# Nanobody design against a loop-rich site on bacterial cysteine dioxygenase

This site on a bacterial cysteine dioxygenase poses a problem of mixed chemistry. Aromatic and aliphatic side chains alternate with charges of both signs, mostly on loops, so a binder has to cover greasy surface without stranding the polar groups beside it. All structures and binding outcomes here come from computation, and none is a measurement.

Target sequence: MTRYVEMPSFVSALEEMAAHGVDRAGVQSYLEQTLIAPASLDPYVWYRSDRYTRNGIHKSEAFEILVLCWRPGHKAPIHGHEGELCWARVERGRLRFVDYRLVSEQPLVLEPSGPPVDGAVGHVDGPADLHSVENCEQFGESAVTLHVYSRPYPECDIYDLERGERRRVRMTYDTVAEKLES

Starting nanobody: QVQLVESGGGLVQAGGSLRLSCAASGRTEDIQSSGWFRQAPGKEREIVGAIRYITGMTYYADSVRGRVTISRDYAQNTVYLQMNSLKPEDTAVYYCAATPRTRNVDVDVASDYDYWGQGTQVTVSS

In silico complex, binder last:
């Protein structure tokens, strides 16, 4: 049974879990049982035309929390998570998740490790490793995901399968909630 | 009707700072967000940054991130763009824009903004 929670309550619940040593299964279960109340989510939803947005909600030593907003056609390429746990919950719309496994580093070869999963509202992807995420054009509506990372990381690798290339990119925010100071 | 008037432009040496102001008048209670766009000669108008009124959340284009700050004075109906560490490539006409819409607005798309000022020139000498 999914219950709606306010964003501040959601953040507090995660920090309380971290303070009491709640493991990854506890975080997973909480994400599966909740959604952010629409009126509490709306203030953090902001789109851009050329790519998905990364909207910083909360950052502590225990967790980094973001809202990502995706117009149809927006895609996060195959990327890793620097050894950190990453969950994504679909708050609005639908997204396609594809998991990959590394087959070879030289030459660089990654293969899908299973079929694509199209997650609608309430779907929890994670804890993720190598994956791509896309708001497929045919889905026809904008999407919003809530992301929880076990620790902030400033950079990650992205992978281009067509070119066989790995590139290191800096993770940035498109917007930052007032309490997230840079 | 909403009217927007920019001020604070001028000539500045590279590495310098400027603060642009955008004063709003008319039916300002309808505004949901404001943005700053710039247009260099021969280039398309591009987003610099924006602020969402209800939350105060700010957006900055990658080319200026870390060097600009948008703030709002609610009592004066004015939005500011503080620009630091200015570079010659920041030379442009800067425009203030605003929109009453909450949905179907991409922060970086100029045609999604309903109200526009006439612009203020910023020139950064090398």

Numbering runs sequentially along each chain and follows no antibody scheme. Every mutation is in the binder, and each round builds on the best design so far.

## The CDR2 and CDR3 contact loops

Round 1 considers p.Val105Asp + p.Asp108Tyr in CDR3. Val105 grazes target Tyr47 and Arg71, while Asp108 lies against target Arg48 and hydrogen-bonds to Ser49. The pair is predicted to worsen binding greatly. No reliable pose emerges, so the cause is uncertain, though tyrosine may be too bulky to reproduce the short hydrogen bonds of aspartate.

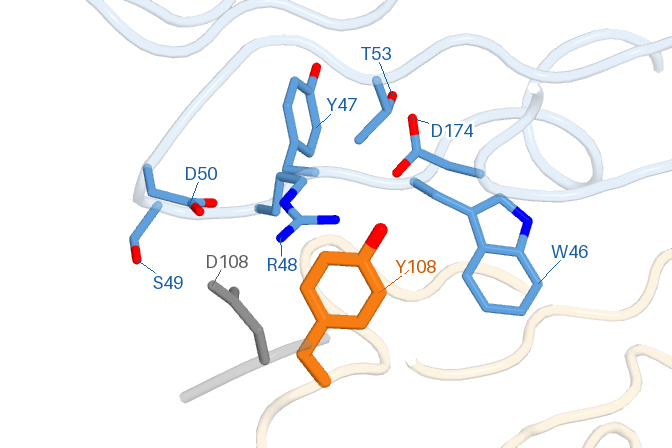
Binder p.Asp108Tyr near target Arg48, Ser49 and Asp50, with the old side chain gray, the new one orange and target residues blue. Dashes in these pictures mark polar contacts in a single prediction; the discussion ignores those that don't recur across predictions.

Round 2 evaluates p.Arg52Ile + p.Asn104Arg. Arg52, in CDR2, rests on target Trp46 and hydrogen-bonds to the Val45 backbone; Asn104 just reaches target Arg71. This binder is predicted to bind far more weakly than the best design so far. Its placement is unresolved. Isoleucine cannot donate the side-chain hydrogen bond, and the new arginine may repel target Arg71.

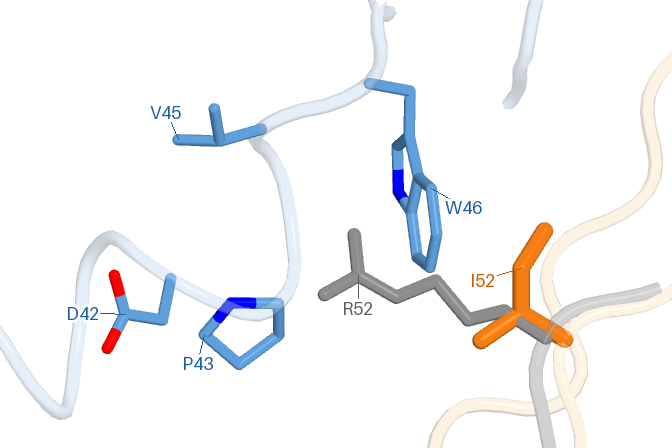
Binder p.Arg52Ile with target Asp42, Pro43, Val45 and Trp46.

Round 3 grafts on p.Thr55Ala + p.Asp106Pro, where Thr55 sits against target Pro43, and Asp106 contacts target Arg48 and Ser49 and forms a salt bridge with Arg71. The modelled grip loosens sharply. Ala55 hardly reaches the target, and Pro106 touches both arginines without offering a charge. Either loss could be responsible.

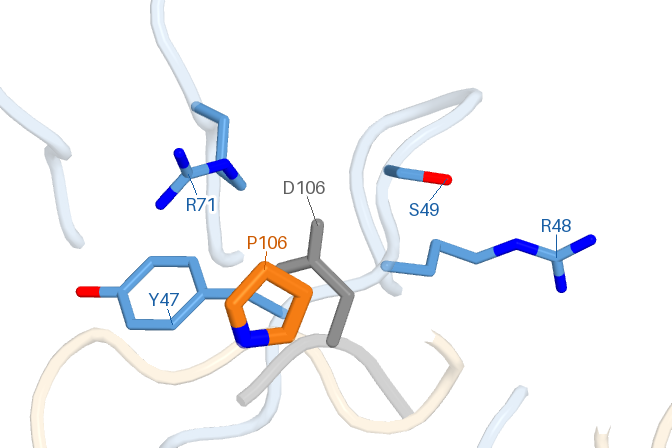
Binder p.Asp106Pro with target Tyr47, Arg48, Ser49 and Arg71.

## The rim near target Arg71

Round 4 considers p.Asn104Tyr + p.Val109Ser, at positions that only brush target Arg71 and Ser49, respectively. Predicted binding worsens. Tyr104 skims target Tyr47, and Ser109 remains marginal. Binder Val105 gains a backbone hydrogen bond with target Tyr47, but binder Asp106 pulls away from target Arg48 and Ser49, suggesting an unfavorable shift of the loop.

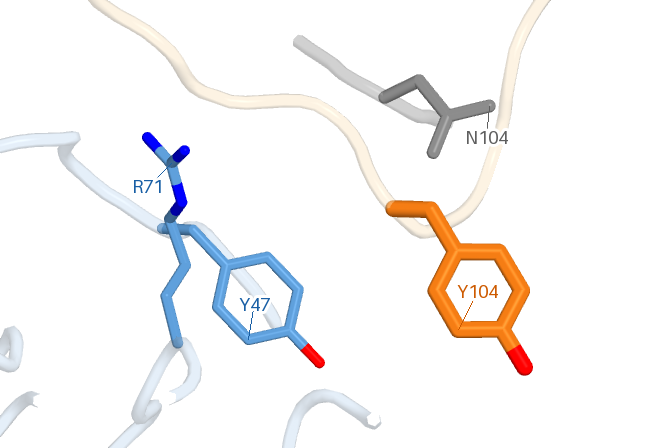
Binder p.Asn104Tyr with target Tyr47 and Arg71.

Round 5 evaluates p.Val105Ile alone, where valine makes faint contact with target Tyr47 and Arg71. The result is predicted to bind more strongly and becomes the best design so far. Ile105 reaches target Trp46 and forms a backbone hydrogen bond with Tyr47. Binder Asn104 now hydrogen-bonds to target Arg71, although binder Asp106 loses touch with target Ser49. The extra carbon plausibly improves the nonpolar fit while keeping valine's branched shape.

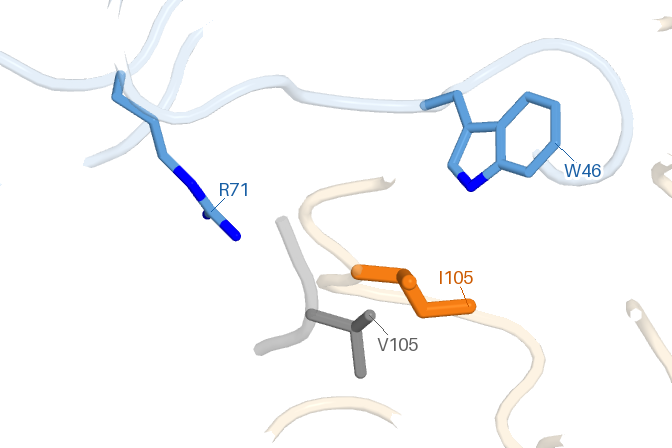
Binder p.Val105Ile with target Trp46 and Arg71.

Round 6 grafts on p.Thr58Ser + p.Asn104Asp. Thr58 lightly touches target Asp174 through Val176, and Asn104 holds its hydrogen bond to target Arg71. The predicted grip improves, and both mutations are carried forward. Ser58 stays peripheral, whereas Asp104 forms a salt bridge with target Arg71. Binder Ile54 and Met57 also gain contact with target Glu181 and Trp46, respectively. Charge pairing is an attractive explanation, but neither mutation is tested alone.

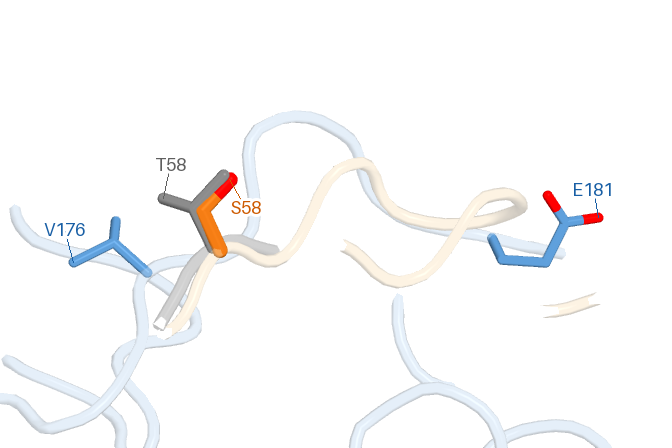
Binder p.Thr58Ser with target Val176 and Glu181.

## CDR1 and the base of CDR3

Round 7 considers p.Ser33Thr + p.Ala110Pro. Ser33 grazes target Trp46, and Ala110 has no lasting target contact. Predicted binding improves, making this the best design so far. Neither new residue contacts the target steadily, but binder Ser58 and Tyr60 form backbone hydrogen bonds with target Val176 and Asp174, respectively, and Tyr60 also leans on Val176. Some CDR2 contact with target Pro43 and Trp46 is lost. The effect appears indirect, perhaps through stiffer or repositioned loops.

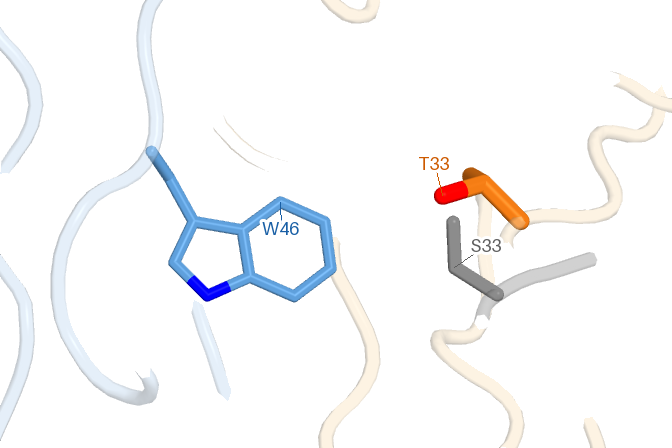
Binder p.Ser33Thr with target Trp46.

## The face spanning target Asp42 to Asp50

Round 8 evaluates p.Tyr59Glu + p.Asp108Glu. Tyr59 lies across target Trp46, Asp174 and Thr175 and hydrogen-bonds to Arg48; Asp108 bonds to the side chain and backbone of target Ser49. Predicted binding is far weaker, and no dependable pose is found. Glu59 removes a ring and could bring negative charge close to target Asp174, while Glu108 may overreach the serine.

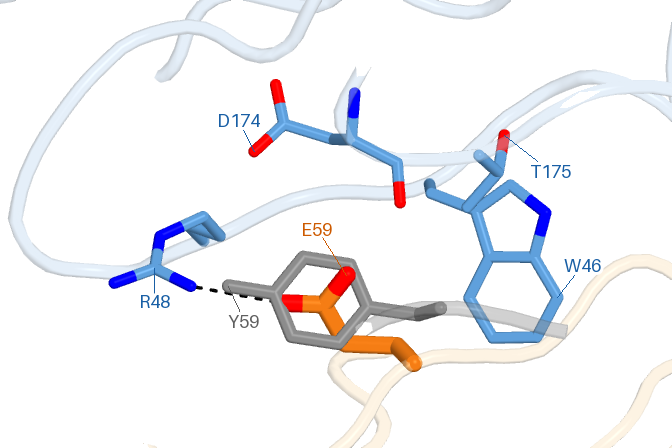
Binder p.Tyr59Glu with target Trp46, Arg48, Asp174 and Thr175.

Round 9 grafts on p.Arg52Tyr + p.Asp108Glu, replacing the residues that hydrogen-bond to target Val45 and Ser49. The computed grip loosens greatly. The complex has no trustworthy geometry to inspect. Both new side chains can form hydrogen bonds, but their shapes may be unsuitable. Because glutamate at 108 appears only alongside other changes, its own cost is unknown.

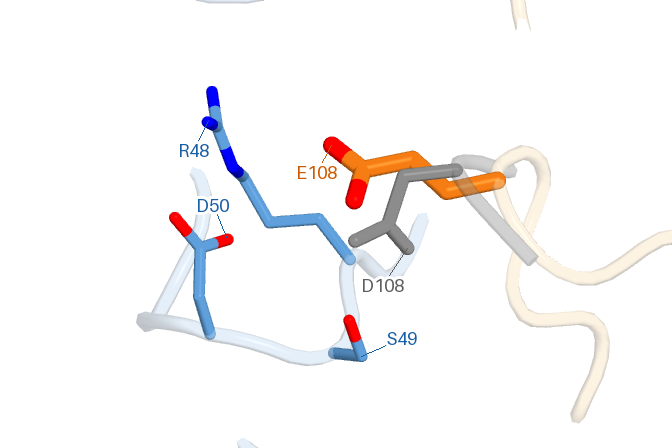
Binder p.Asp108Glu with target Arg48, Ser49 and Asp50.

Round 10 considers p.Ala50Trp + p.Arg103Leu. Ala50 sits at the edge of target Trp46, and Arg103 contacts target Val45 and forms a salt bridge with Asp42, despite nearby Arg92. Predicted binding worsens greatly. Leu103 keeps only the Val45 contact. Trp50 reaches target Trp46 and Thr175, but binder Arg52 leaves that tryptophan and binder Tyr59 loses target Arg48 and Asp174. Crowding and the missing salt bridge may both contribute.

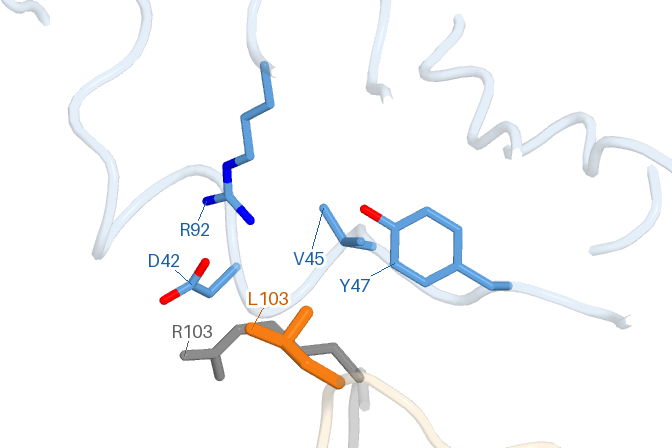
Binder p.Arg103Leu with target Asp42, Val45, Tyr47 and Arg92.

Round 11 evaluates p.Thr55Ile + p.Val109Thr. Thr55 rests on target Pro43, and Val109 brushes target Ser49. This binder is predicted to bind more weakly. Both new residues keep those contacts. Binder Arg103 slips off target Val45, while CDR2 gains contacts with target Thr175, Val176 and Glu178. These small shifts do not clearly explain the decline.

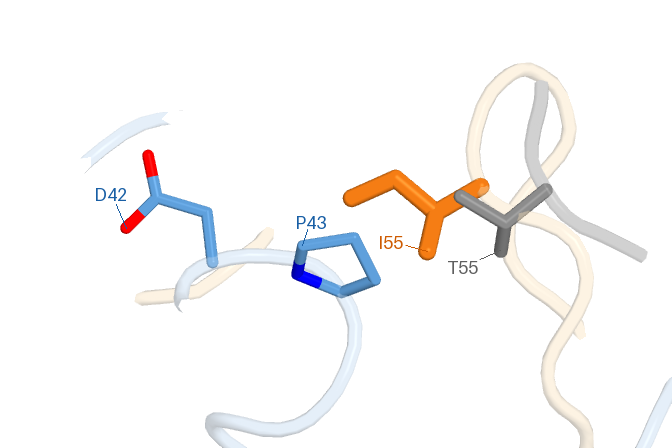
Binder p.Thr55Ile with target Asp42 and Pro43.

Round 12 grafts on p.Arg103His + p.Asp108Leu, altering the salt bridge to target Asp42 and the hydrogen bonds to target Ser49. The predicted grip loosens. His103 still touches target Val45 and hydrogen-bonds to Asp42, while Leu108 touches only target Arg48. Binder Ser58 and Tyr60 lose their backbone bonds. Weaker polar pairing probably outweighs the CDR2 contacts regained at target Pro43 and Trp46.

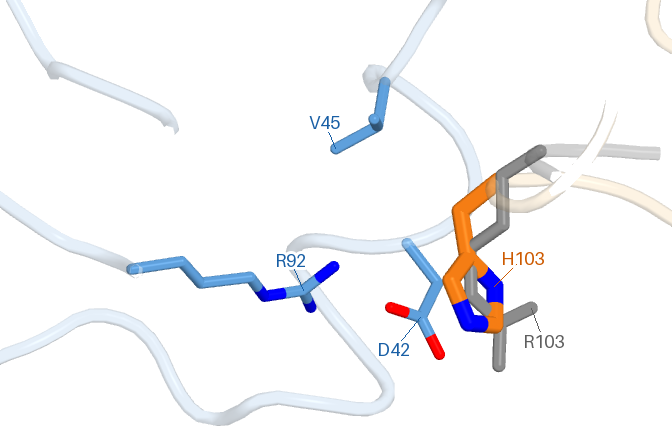
Binder p.Arg103His with target Asp42, Val45 and Arg92.

## Turns and side chains around target Trp46 and Arg71

Round 13 considers p.Gly56Ser + p.Ile105Asp. Gly56 skims target Ala177 and Glu178, and in the current model Ile105 contacts target Arg71 through a backbone hydrogen bond. Predicted binding worsens sharply. Ser56 has no persistent contact, Asp105 forms no salt bridge with Arg71, and the backbone bonds of binder Ser58 and Tyr60 disappear. Together with rounds 1 and 5, this suggests that position 105 prefers a hydrophobic residue, though losing glycine could also strain CDR2.

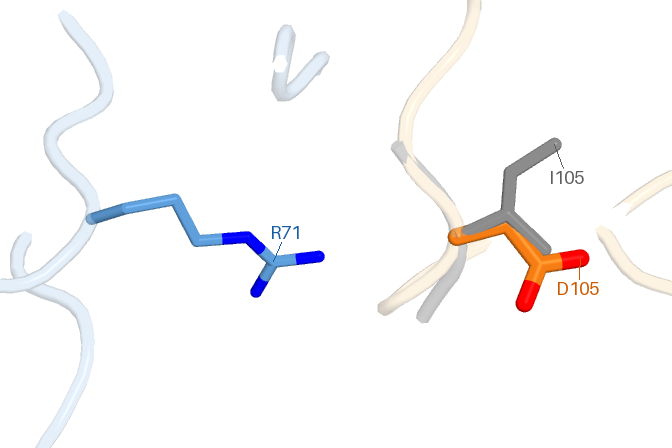
Binder p.Ile105Asp with target Arg71.

Round 14 evaluates p.Arg52Met + p.Asp104Tyr. Arg52 engages target Val45 and Trp46, while Asp104 now only grazes target Arg71. Predicted binding is far weaker. Met52 keeps the tryptophan contact without the hydrogen bond to Val45. Tyr104 makes a backbone hydrogen bond to target Arg71, but binder Ile105 loses its own. Nonpolar contact alone seems insufficient at 52, although the second mutation clouds that reading.

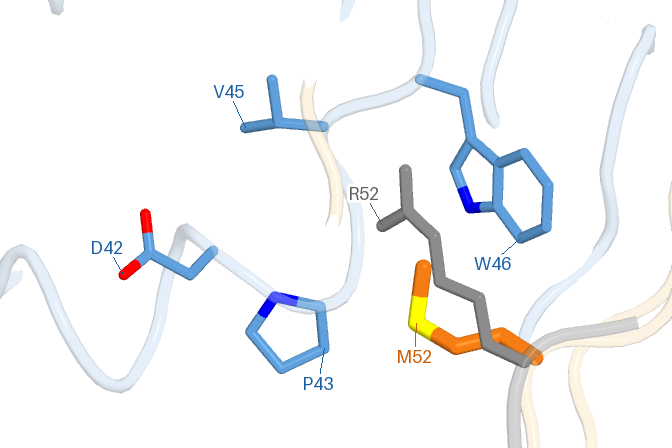
Binder p.Arg52Met with target Asp42, Pro43, Val45 and Trp46.

Round 15 grafts on p.Val107Arg alone. Valine nestles against target Trp46 and Arg48, and its backbone pairs with that of Tyr47. The modelled grip loosens drastically, leaving no credible pose. A long cation probably cannot fit this close-packed spot, especially beside the positive charge of target Arg48.

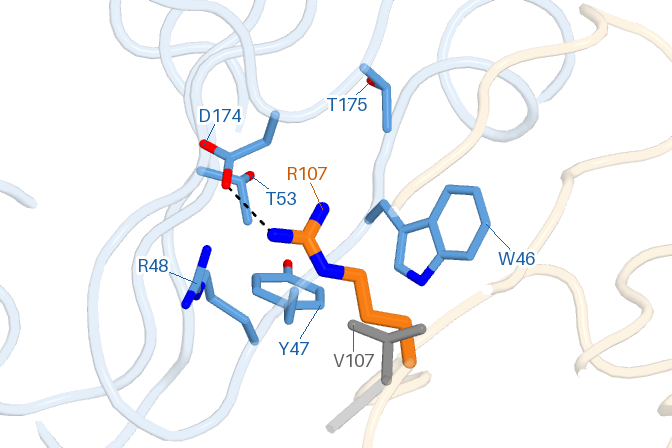
Binder p.Val107Arg with target Trp46, Tyr47, Arg48, Thr53, Asp174 and Thr175.

Round 16 considers p.Tyr59Ala, removing the side chain that spans target Trp46, Asp174 and Thr175 and hydrogen-bonds to Arg48. Predicted binding worsens greatly. Ala59 still touches target Trp46 and makes a backbone bond with Asp174, but the Arg48 bond goes, as do the backbone bonds of binder Ser58 and Tyr60. Tyrosine apparently ties the two target segments together and keeps its neighbors aligned.

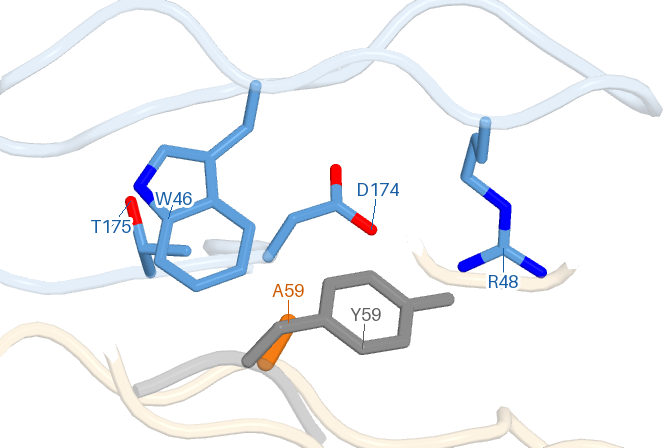
Binder p.Tyr59Ala with target Trp46, Arg48, Asp174 and Thr175.

Round 17 evaluates p.Arg52Ser alone, at the residue that lies on target Trp46 and bonds to the Val45 backbone. This binder is predicted to bind far more weakly. Ser52 retains contact with the tryptophan but misses the hydrogen bond, and binder Tyr60 lets go of target Asp174 and Val176. A renewed salt bridge from binder Asp104 to target Arg71 does not compensate. Arginine's reach and hydrogen-bond donors probably both matter, consistent with the isoleucine, tyrosine and methionine variants.

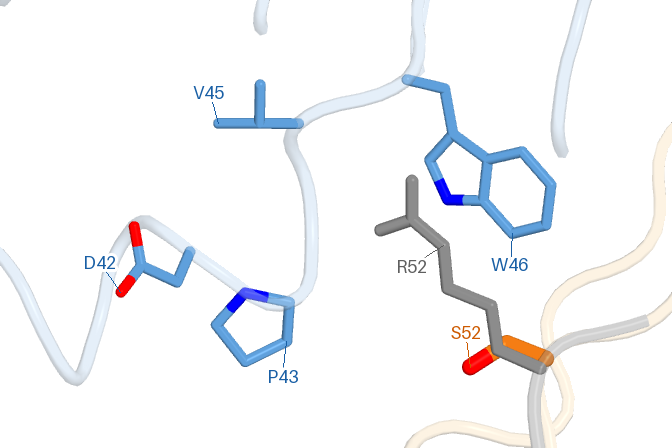
Binder p.Arg52Ser with target Asp42, Pro43, Val45 and Trp46.

## The interface as a whole

The best design overall comes from round 7 and carries p.Ser33Thr + p.Thr58Ser + p.Asn104Asp + p.Val105Ile + p.Ala110Pro. It is predicted to bind far better than the starting nanobody, and its interface is modelled with confidence.

Final sequence: QVQLVESGGGLVQAGGSLRLSCAASGRTEDIQTSGWFRQAPGKEREIVGAIRYITGMSYYADSVRGRVTISRDYAQNTVYLQMNSLKPEDTAVYYCAATPRTRDIDVDVPSDYDYWGQGTQVTVSS

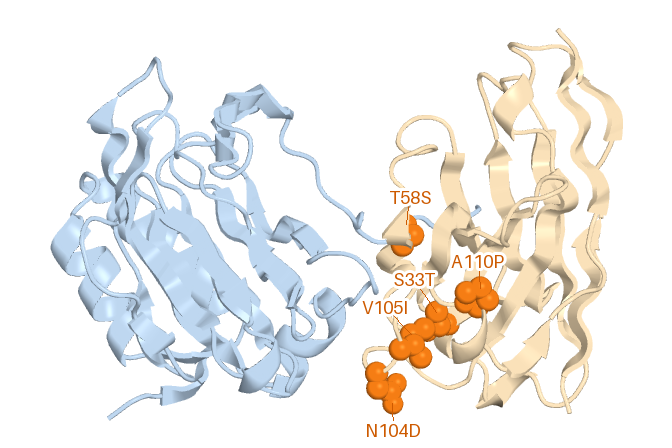
The final complex, with the target pale blue, the binder pale orange and side chains that differ from the start as orange spheres.

The predictions favor a binder built around target Trp46 and the neighboring backbone. Single mutations give the clearest support for three binder positions: a long hydrogen-bond donor, arginine, at 52; tyrosine at 59 to span target Trp46, Arg48 and Asp174; and a compact hydrophobic residue, valine, at 107. At 105, isoleucine is preferred to valine.

With less certainty, because the evidence comes from paired mutations, the predictions favor binder Arg103 opposite target Asp42, short acids at 104 and 106 near target Arg71, and Asp108 for target Ser49. Binder Thr33 and Pro110 are worth keeping together, as is the backbone pairing of Ser58 and Tyr60 with the target. In the final model, framework Asp62 and Arg65 add salt bridges to target Arg51 and Asp174, respectively, though neither position is tested.

The changes to avoid are replacing Arg52 or Tyr59, placing a large cation at 107, and probably adding bulk at 50 or an acid at 105. The predicted gains come from modest mutations at the margins that leave the central side chains in place.